Researcher: The target is a DUF4177 domain-containing protein from Rhodobacterales: MKNMLTYALCAVALSLTLSLPTTASAAECYADYKAKKDAPLRLHYGVVVLQNGCDKASAQREVAARIGQDGWTLLNVLSVFDSSQLAGKEASAGQFYLRY

The starting nanobody, numbered sequentially along its chain, is: QVQLVESGGGSVQAGGSLRLSCAASGNFFRPLMMGWFRQAPGKEREGVAALFVDDGDSYYADSVKGRFTVSLDNAKNTVYLQMNSLKPEDTALYYCAARVVERDPRTGGYKWKEYWGQGTQVTVSA

Backbone model:
């Protein structure tokens, strides 16, 4: 059974997030990229949400680490962009759209 | 839909060259990636060479680097594999493959679909 203090803290937390959209990650950025896998040789184009910076250099490090967990080698990050450019990317990324 | 037809296979002595072709046809064809795979008897299928269609950047299995070249003729919707310095271990059935974008009717979004040819035999004698 939830007590009144626990319920009040949940309500206050929700209120703060709605009225103070000041989190460092409020402005989302994305990267599109090309990757390969060996044995067998495979290629893909994908899109990810960036979590650790919106410049191309940090995007390359972050994307390489995230896709590497599934055995992919990053070839290059093509661009870094905001959500206004996502709609044109889904077709090319297919199942690798926001997958990693 | 999309059909891929390989040609140019055959028999050659070690050290020889062959050029494989893969012609793509269909009502609508917009590939993202194209490439070549091979399967030797008793072995798993392996990727040999592939490229991104948008810029032509190409990639190769280590076993064929420096000997094979993949290329694309957009005007003919045809991908080629130039195979030089052939070795008996290159003997296999060679398949063309392509990834194209298709609309997902369930979501209205897009998905890749992968198409494969029927293969062309390459035999390299010692």
């Amino acid at each position: 059974m939830k007590n009144m203090l626990t319920y009040a803290l949940c309500a206050v937390a929700l209120s703060l997030t709605l009225s103070l959209p000041t989190t460092a990650s409020a402005a989302e950025c994305y990267a599109d990229y090309k990757a390969k896998k060996d044995a067998p040789l495979r290629l893909h184009y994908g899109v990810v949400v960036l979590q650790n910076g919106c410049d191309k250099a940090s995007a390359q490090r972050e994307v390489a680490a995230r896709i590497g967990q599934d055995g992919w080698t990053l070839l290059n990050v093509l661009s870094v962009f905001d959500s206004s450019q996502l709609a044109g990317k889904e077709a090319s990324a297919g199942q690798f759209y926001l997958r990693y | 839909q999309v059909q891929l037809v390989e040609s140019g296979g055959g028999s050659v002595q070690a050290g020889g060259s062959l050029r494989l072709s893969c012609a793509a046809s269909g009502n609508f064809f917009r590939p993202l990636m194209m490439g070549w795979f091979r399967q030797a008897p008793g072995k798993e299928r392996e990727g040999v060479a592939a490229l991104f269609v948008d810029d032509g950047d190409s990639y190769y299995a280590d076993s064929v680097k420096g000997r094979f070249t993949v290329s694309l003729d957009n005007a003919k919707n045809t991908v080629y594999l130039q195979m030089n310095s052939l070795k008996p271990e290159d003997t296999a059935l060679y398949y063309c493959a392509a990834r194209v974008v298709e609309r997902d009717p369930r979501t209205g979004g897009y998905k890749w679909k992968e198409y494969w040819g029927q293969g062309t035999q390459v035999t390299v004698s010692a």

Modeller: All structures and binding effects here are predictions from modelled interfaces, not measurements.

Researcher: Would tryptophan in place of the binder's Tyr110 make binding worse or better?

Modeller: Neither, in the prediction. Tyr110, in CDR3, rests against Ala91 in a target helix. The larger ring keeps that contact and also reaches Glu90, to no evident benefit, so the starting design stays the parent.

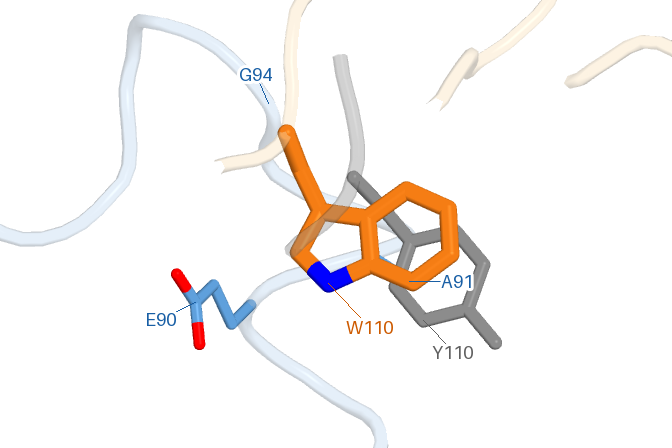
Tryptophan in place of Tyr110, with the old side chain gray, the new one orange, and target residues Glu90, Ala91 and Gly94 blue. Each close-up shows one of several predicted models, with close polar atoms joined by dashes; the discussion ignores those that don't recur across predictions.

Researcher: Does glycine in place of Phe52 reduce the hold on the target?

Modeller: Yes, the predicted hold is greatly reduced. This CDR2 ring lies against the target's strand residues Lys34, Leu43, His44 and Leu75. Glycine removes the whole side chain and no reliable binding pose emerges, which suggests the ring anchors the interface.

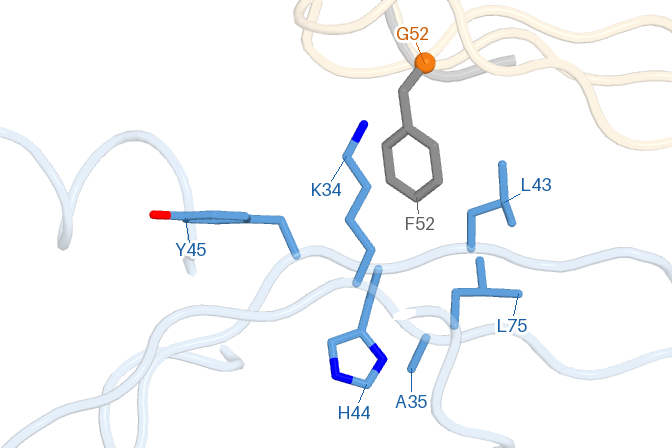
Glycine in place of Phe52, with target residues Lys34, Leu43, His44 and Leu75.

Researcher: Does phenylalanine in place of Tyr110 bring stronger binding than the parent's?

Modeller: No, computed binding about matches it. Without the hydroxyl, the ring only grazes the target's Ala91, so neither the hydroxyl nor close packing there seems necessary.

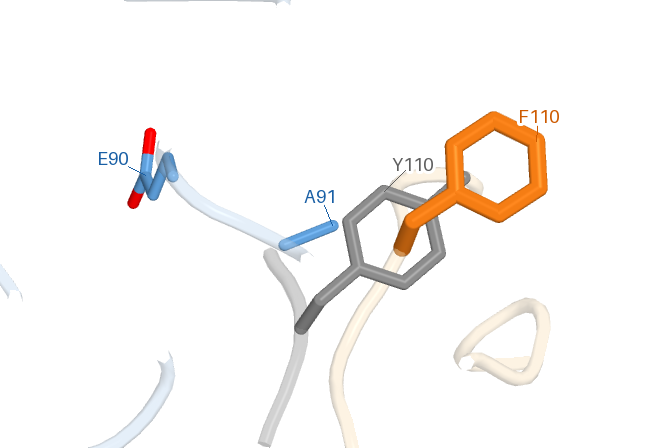
Phenylalanine in place of Tyr110, beside target residues Glu90 and Ala91.

Researcher: Is the binder worse or better with phenylalanine in place of Leu32?

Modeller: It is predicted to be worse. Leu32, in CDR1, sits against Ser92 of the target helix. Phenylalanine hardly meets that serine, and the binder's Phe52 loses contact with the target's Leu75. The rigid ring may fit poorly enough to disturb nearby packing.

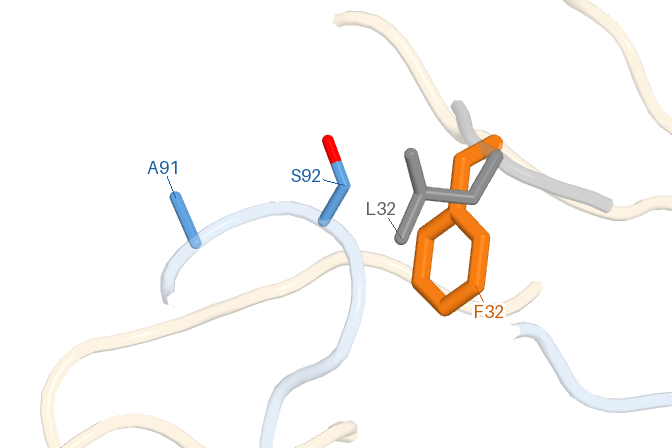
Phenylalanine in place of Leu32, beside target residues Ala91 and Ser92.

Researcher: Does methionine in place of Val101 loosen the hold?

Modeller: No, the modelled hold is essentially unaffected. Val101, in CDR3, touches the target's Ala91. The longer methionine reaches Ser92 too, but such small residues probably offer little extra surface to bury.

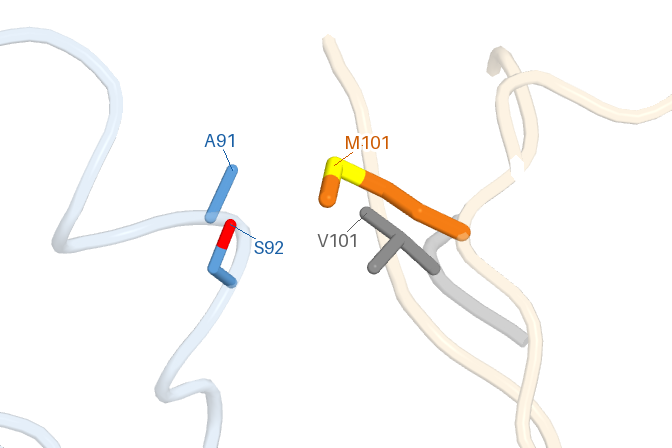
Methionine in place of Val101, beside target residues Ala91 and Ser92.

Researcher: Does isoleucine in place of Val101 strengthen binding?

Modeller: No, expected binding stays level with the parent's. Isoleucine also adds Ser92 to the Ala91 contact, and the binder's Tyr59, in CDR2, picks up Leu41 in a target loop. Again, more contact does not translate into a gain.

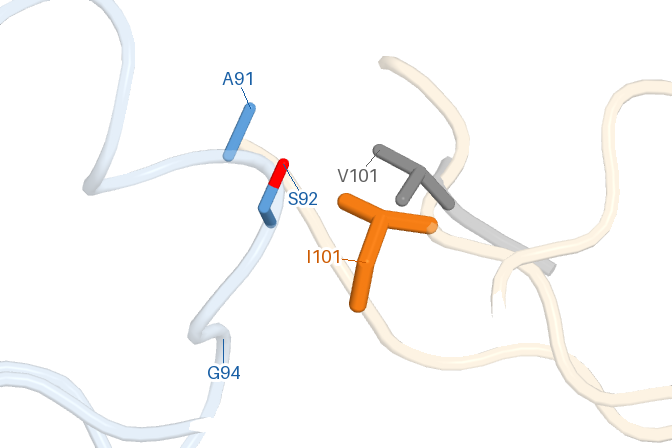
Isoleucine in place of Val101, with target residues Ala91, Ser92 and Gly94.

Researcher: Would tryptophan in place of Leu32 hurt or help?

Modeller: It hurts predicted binding. The side chain leaves the target's Ser92 for Leu43 and His44, while the binder's Tyr110 gains Glu90. Both aromatic replacements weaken the Ser92 contact, so I infer that the smaller leucine fits this spot better.

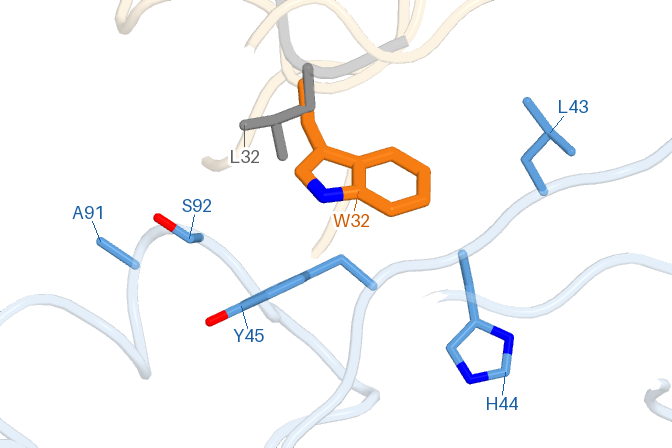
Tryptophan in place of Leu32, with target residues Leu43, His44 and Ser92.

Researcher: Is the hold reduced by isoleucine in place of Trp112?

Modeller: No, the computed hold is much the same. This CDR3 tryptophan lies on Gly94 and Gln95 in a target loop. Isoleucine meets Phe96 instead, and that hydrophobic pairing may make up for what is lost.

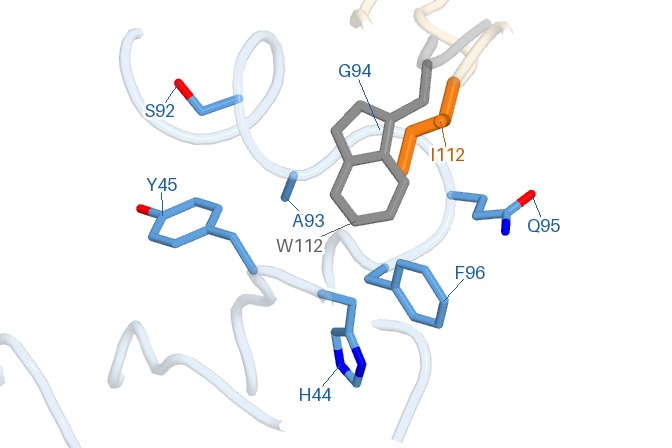
Isoleucine in place of Trp112, with target residues Gly94, Gln95 and Phe96.

Researcher: Does valine in place of Phe52 give stronger binding?

Modeller: No, predicted binding weakens sharply, and the model finds no dependable pose. Valine is hydrophobic, but presumably too short to span the target surface from Lys34 to Leu43, His44 and Leu75 as the ring does.

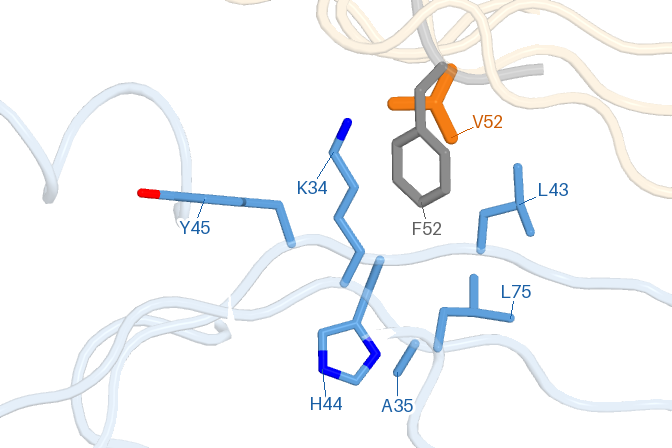
Valine in place of Phe52, laid onto the parent's pose, with target residues Lys34, Leu43, His44 and Leu75.

Researcher: Would leucine in place of Lys111 make the design worse or better?

Modeller: Neither, as modelled. At this CDR3 position, neither side chain makes lasting contact with the target, which may be why removing the charge matters so little.

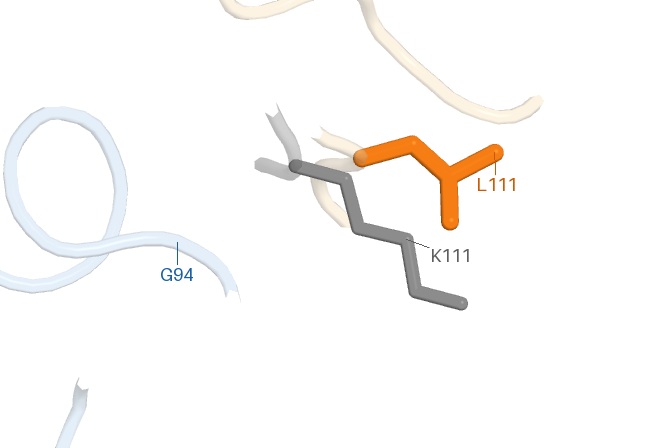
Leucine in place of Lys111, with target residue Gly94.

Researcher: Does isoleucine in place of Met33 weaken the hold?

Modeller: No, the predicted hold becomes firmer, and this design becomes the parent. Both side chains at this CDR1 position pack against the target's Leu43 and His44. Isoleucine is branched and less flexible, so it may sit more snugly on the strand. The binder's Tyr59 also gains Leu41, though that contact brought no benefit when it appeared with Ile101.

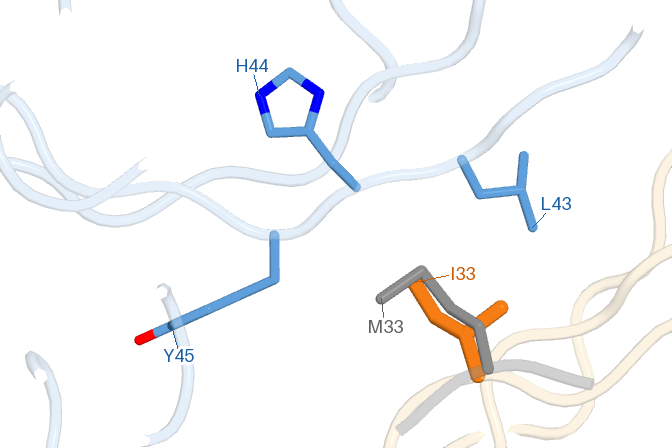
Isoleucine in place of Met33, with target residues Leu43, His44 and Tyr45.

Researcher: Does valine in place of Lys111 bind more strongly than this new parent?

Modeller: No, the two are predicted to bind about equally. Like lysine and leucine, valine forms no consistent contact with the target.

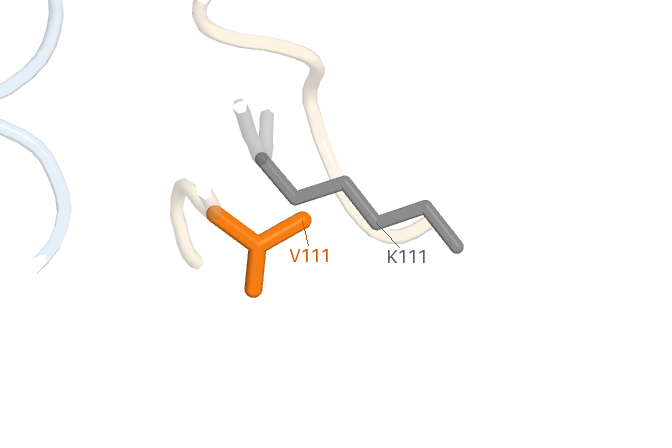
Valine in place of Lys111, with the old binder laid onto the new pose and no target residue close enough to draw.

Researcher: Is binding worse or better with arginine in place of Val101?

Modeller: Neither, by the computation. Arginine keeps the packing on the target's Ala91 and adds a hydrogen bond to its backbone, while the binder's Tyr59 loses Leu41. These changes may cancel, or both may matter little.

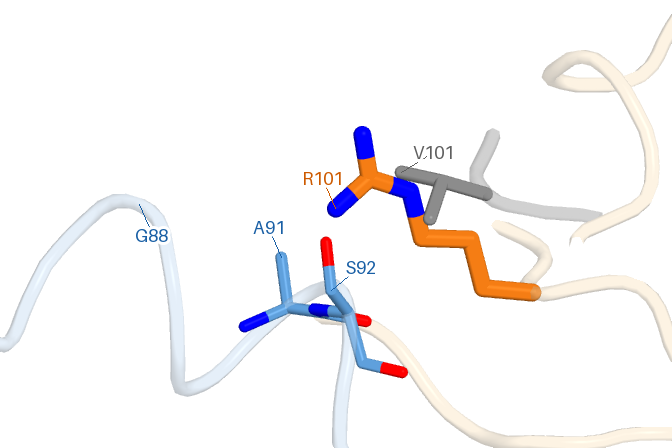
Arginine in place of Val101, with target residues Gly88, Ala91 and Ser92.

Researcher: Does histidine in place of Ile33 reduce the hold?

Modeller: Yes, the expected hold is reduced. Histidine still meets the target's Leu43 but loses His44, which both isoleucine and methionine reach. A flat, polar ring seems a poorer match for this patch than a nonpolar chain.

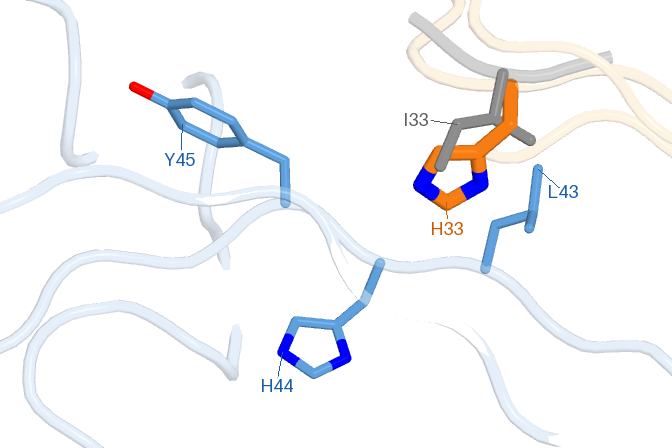
Histidine in place of Ile33, with target residues Leu43, His44 and Tyr45.

Researcher: Does leucine in place of Tyr110 bring stronger binding?

Modeller: Yes, stronger binding is predicted, and this design becomes the parent, carrying Ile33 and Leu110. The contacts do not explain the gain: leucine only brushes the target's Ala91, as phenylalanine did without benefit in the starting design.

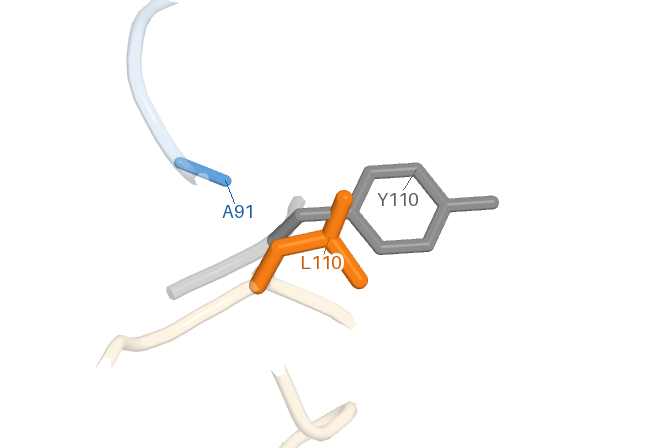
Leucine in place of Tyr110, beside target residue Ala91.

Researcher: Would lysine in place of Trp112 make it worse or better?

Modeller: Neither, in the model. In this parent, the tryptophan rests on the target's Gly94. Lysine trades that for a hydrogen bond to the backbone of Ala93, so this position appears to accept quite different chemistries.

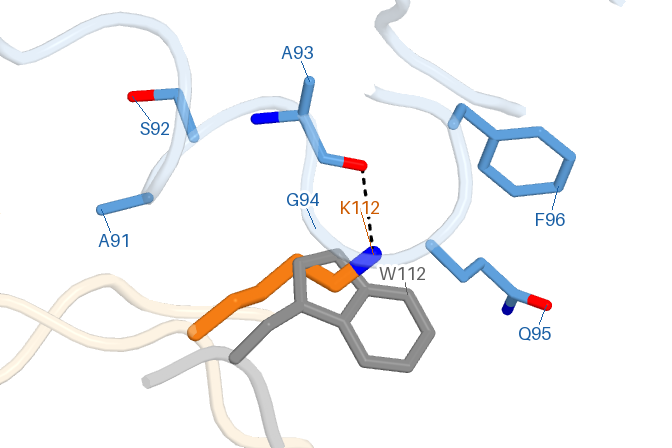
Lysine in place of Trp112, with target residues Ala93, Gly94 and Gln95.

Researcher: Does glutamate in place of Phe52 lessen the hold?

Modeller: Yes, the predicted hold falls steeply, with no trustworthy pose. An acid could in principle pair with the target's Lys34, but the binder's Asp54 and Asp55 already do. Glutamate gives up the ring and would probably put a charge against the target's Leu43 and Leu75.

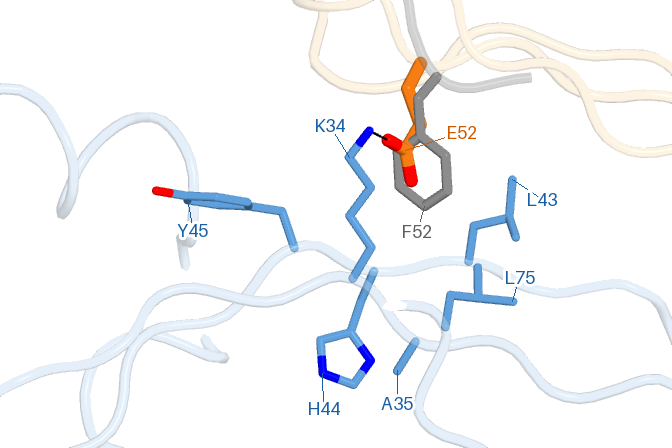
Glutamate in place of Phe52, with target residues Lys34, Leu43, His44 and Leu75.

Researcher: Does aspartate in place of Phe52 improve on the parent?

Modeller: No, computed binding is far weaker, and again no convincing pose forms. Glycine, valine and both acids all fare this way, which points to the missing broad, nonpolar ring as the shared cause.

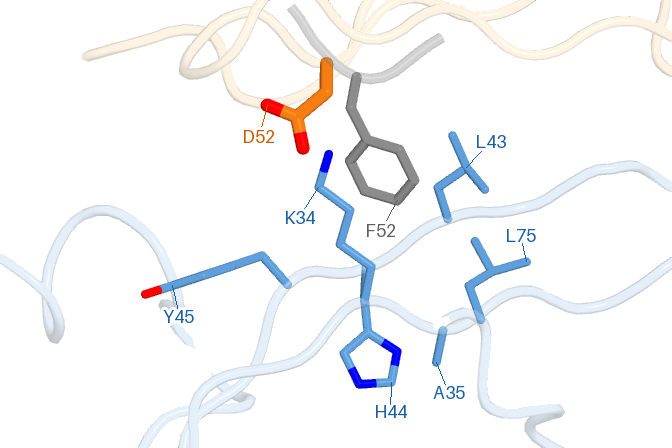
Aspartate in place of Phe52, with target residues Lys34, Leu43, His44 and Leu75.

Researcher: Which design is best overall?

Modeller: The one with isoleucine in place of Met33 and leucine in place of Tyr110. It is predicted to bind far better than the starting design, with a confidently modelled interface: QVQLVESGGGSVQAGGSLRLSCAASGNFFRPLIMGWFRQAPGKEREGVAALFVDDGDSYYADSVKGRFTVSLDNAKNTVYLQMNSLKPEDTALYYCAARVVERDPRTGGLKWKEYWGQGTQVTVSA

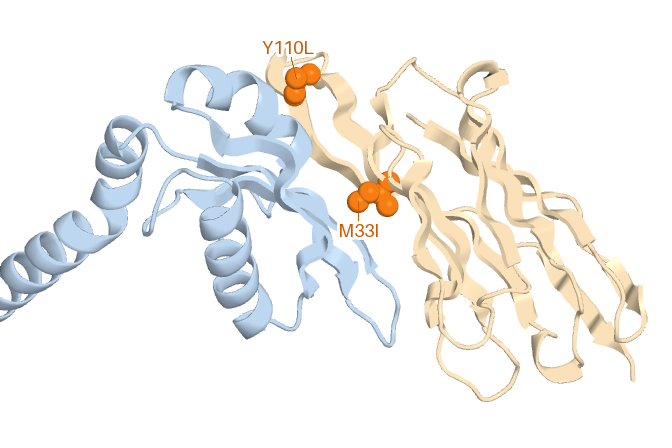
The whole final complex, with the target pale blue, the binder pale orange, and the changed side chains Ile33 and Leu110 as orange spheres.

Researcher: What does this target want from a binder?

Modeller: The predictions favor close, nonpolar packing on the target's strands around Leu43, His44 and Leu75. On the binder, that means keeping the Phe52 ring and having isoleucine at 33. Around them, Ala50 and Tyr59 also pack on Leu43, Arg99 hydrogen bonds to its backbone, and Asp54 and Asp55 form salt bridges with Lys34, though no mutation tests those five residues.

At the target helix, the predictions favor the binder's Leu32 against Ser92, and leucine over tyrosine at 110, for reasons that remain unclear. Binder positions 101, 111 and 112 tolerate every replacement tried, and new contacts at 101 and 112 bring no predicted gain. The choices to avoid are small or acidic residues at 52, bulky aromatics at 32 and histidine at 33.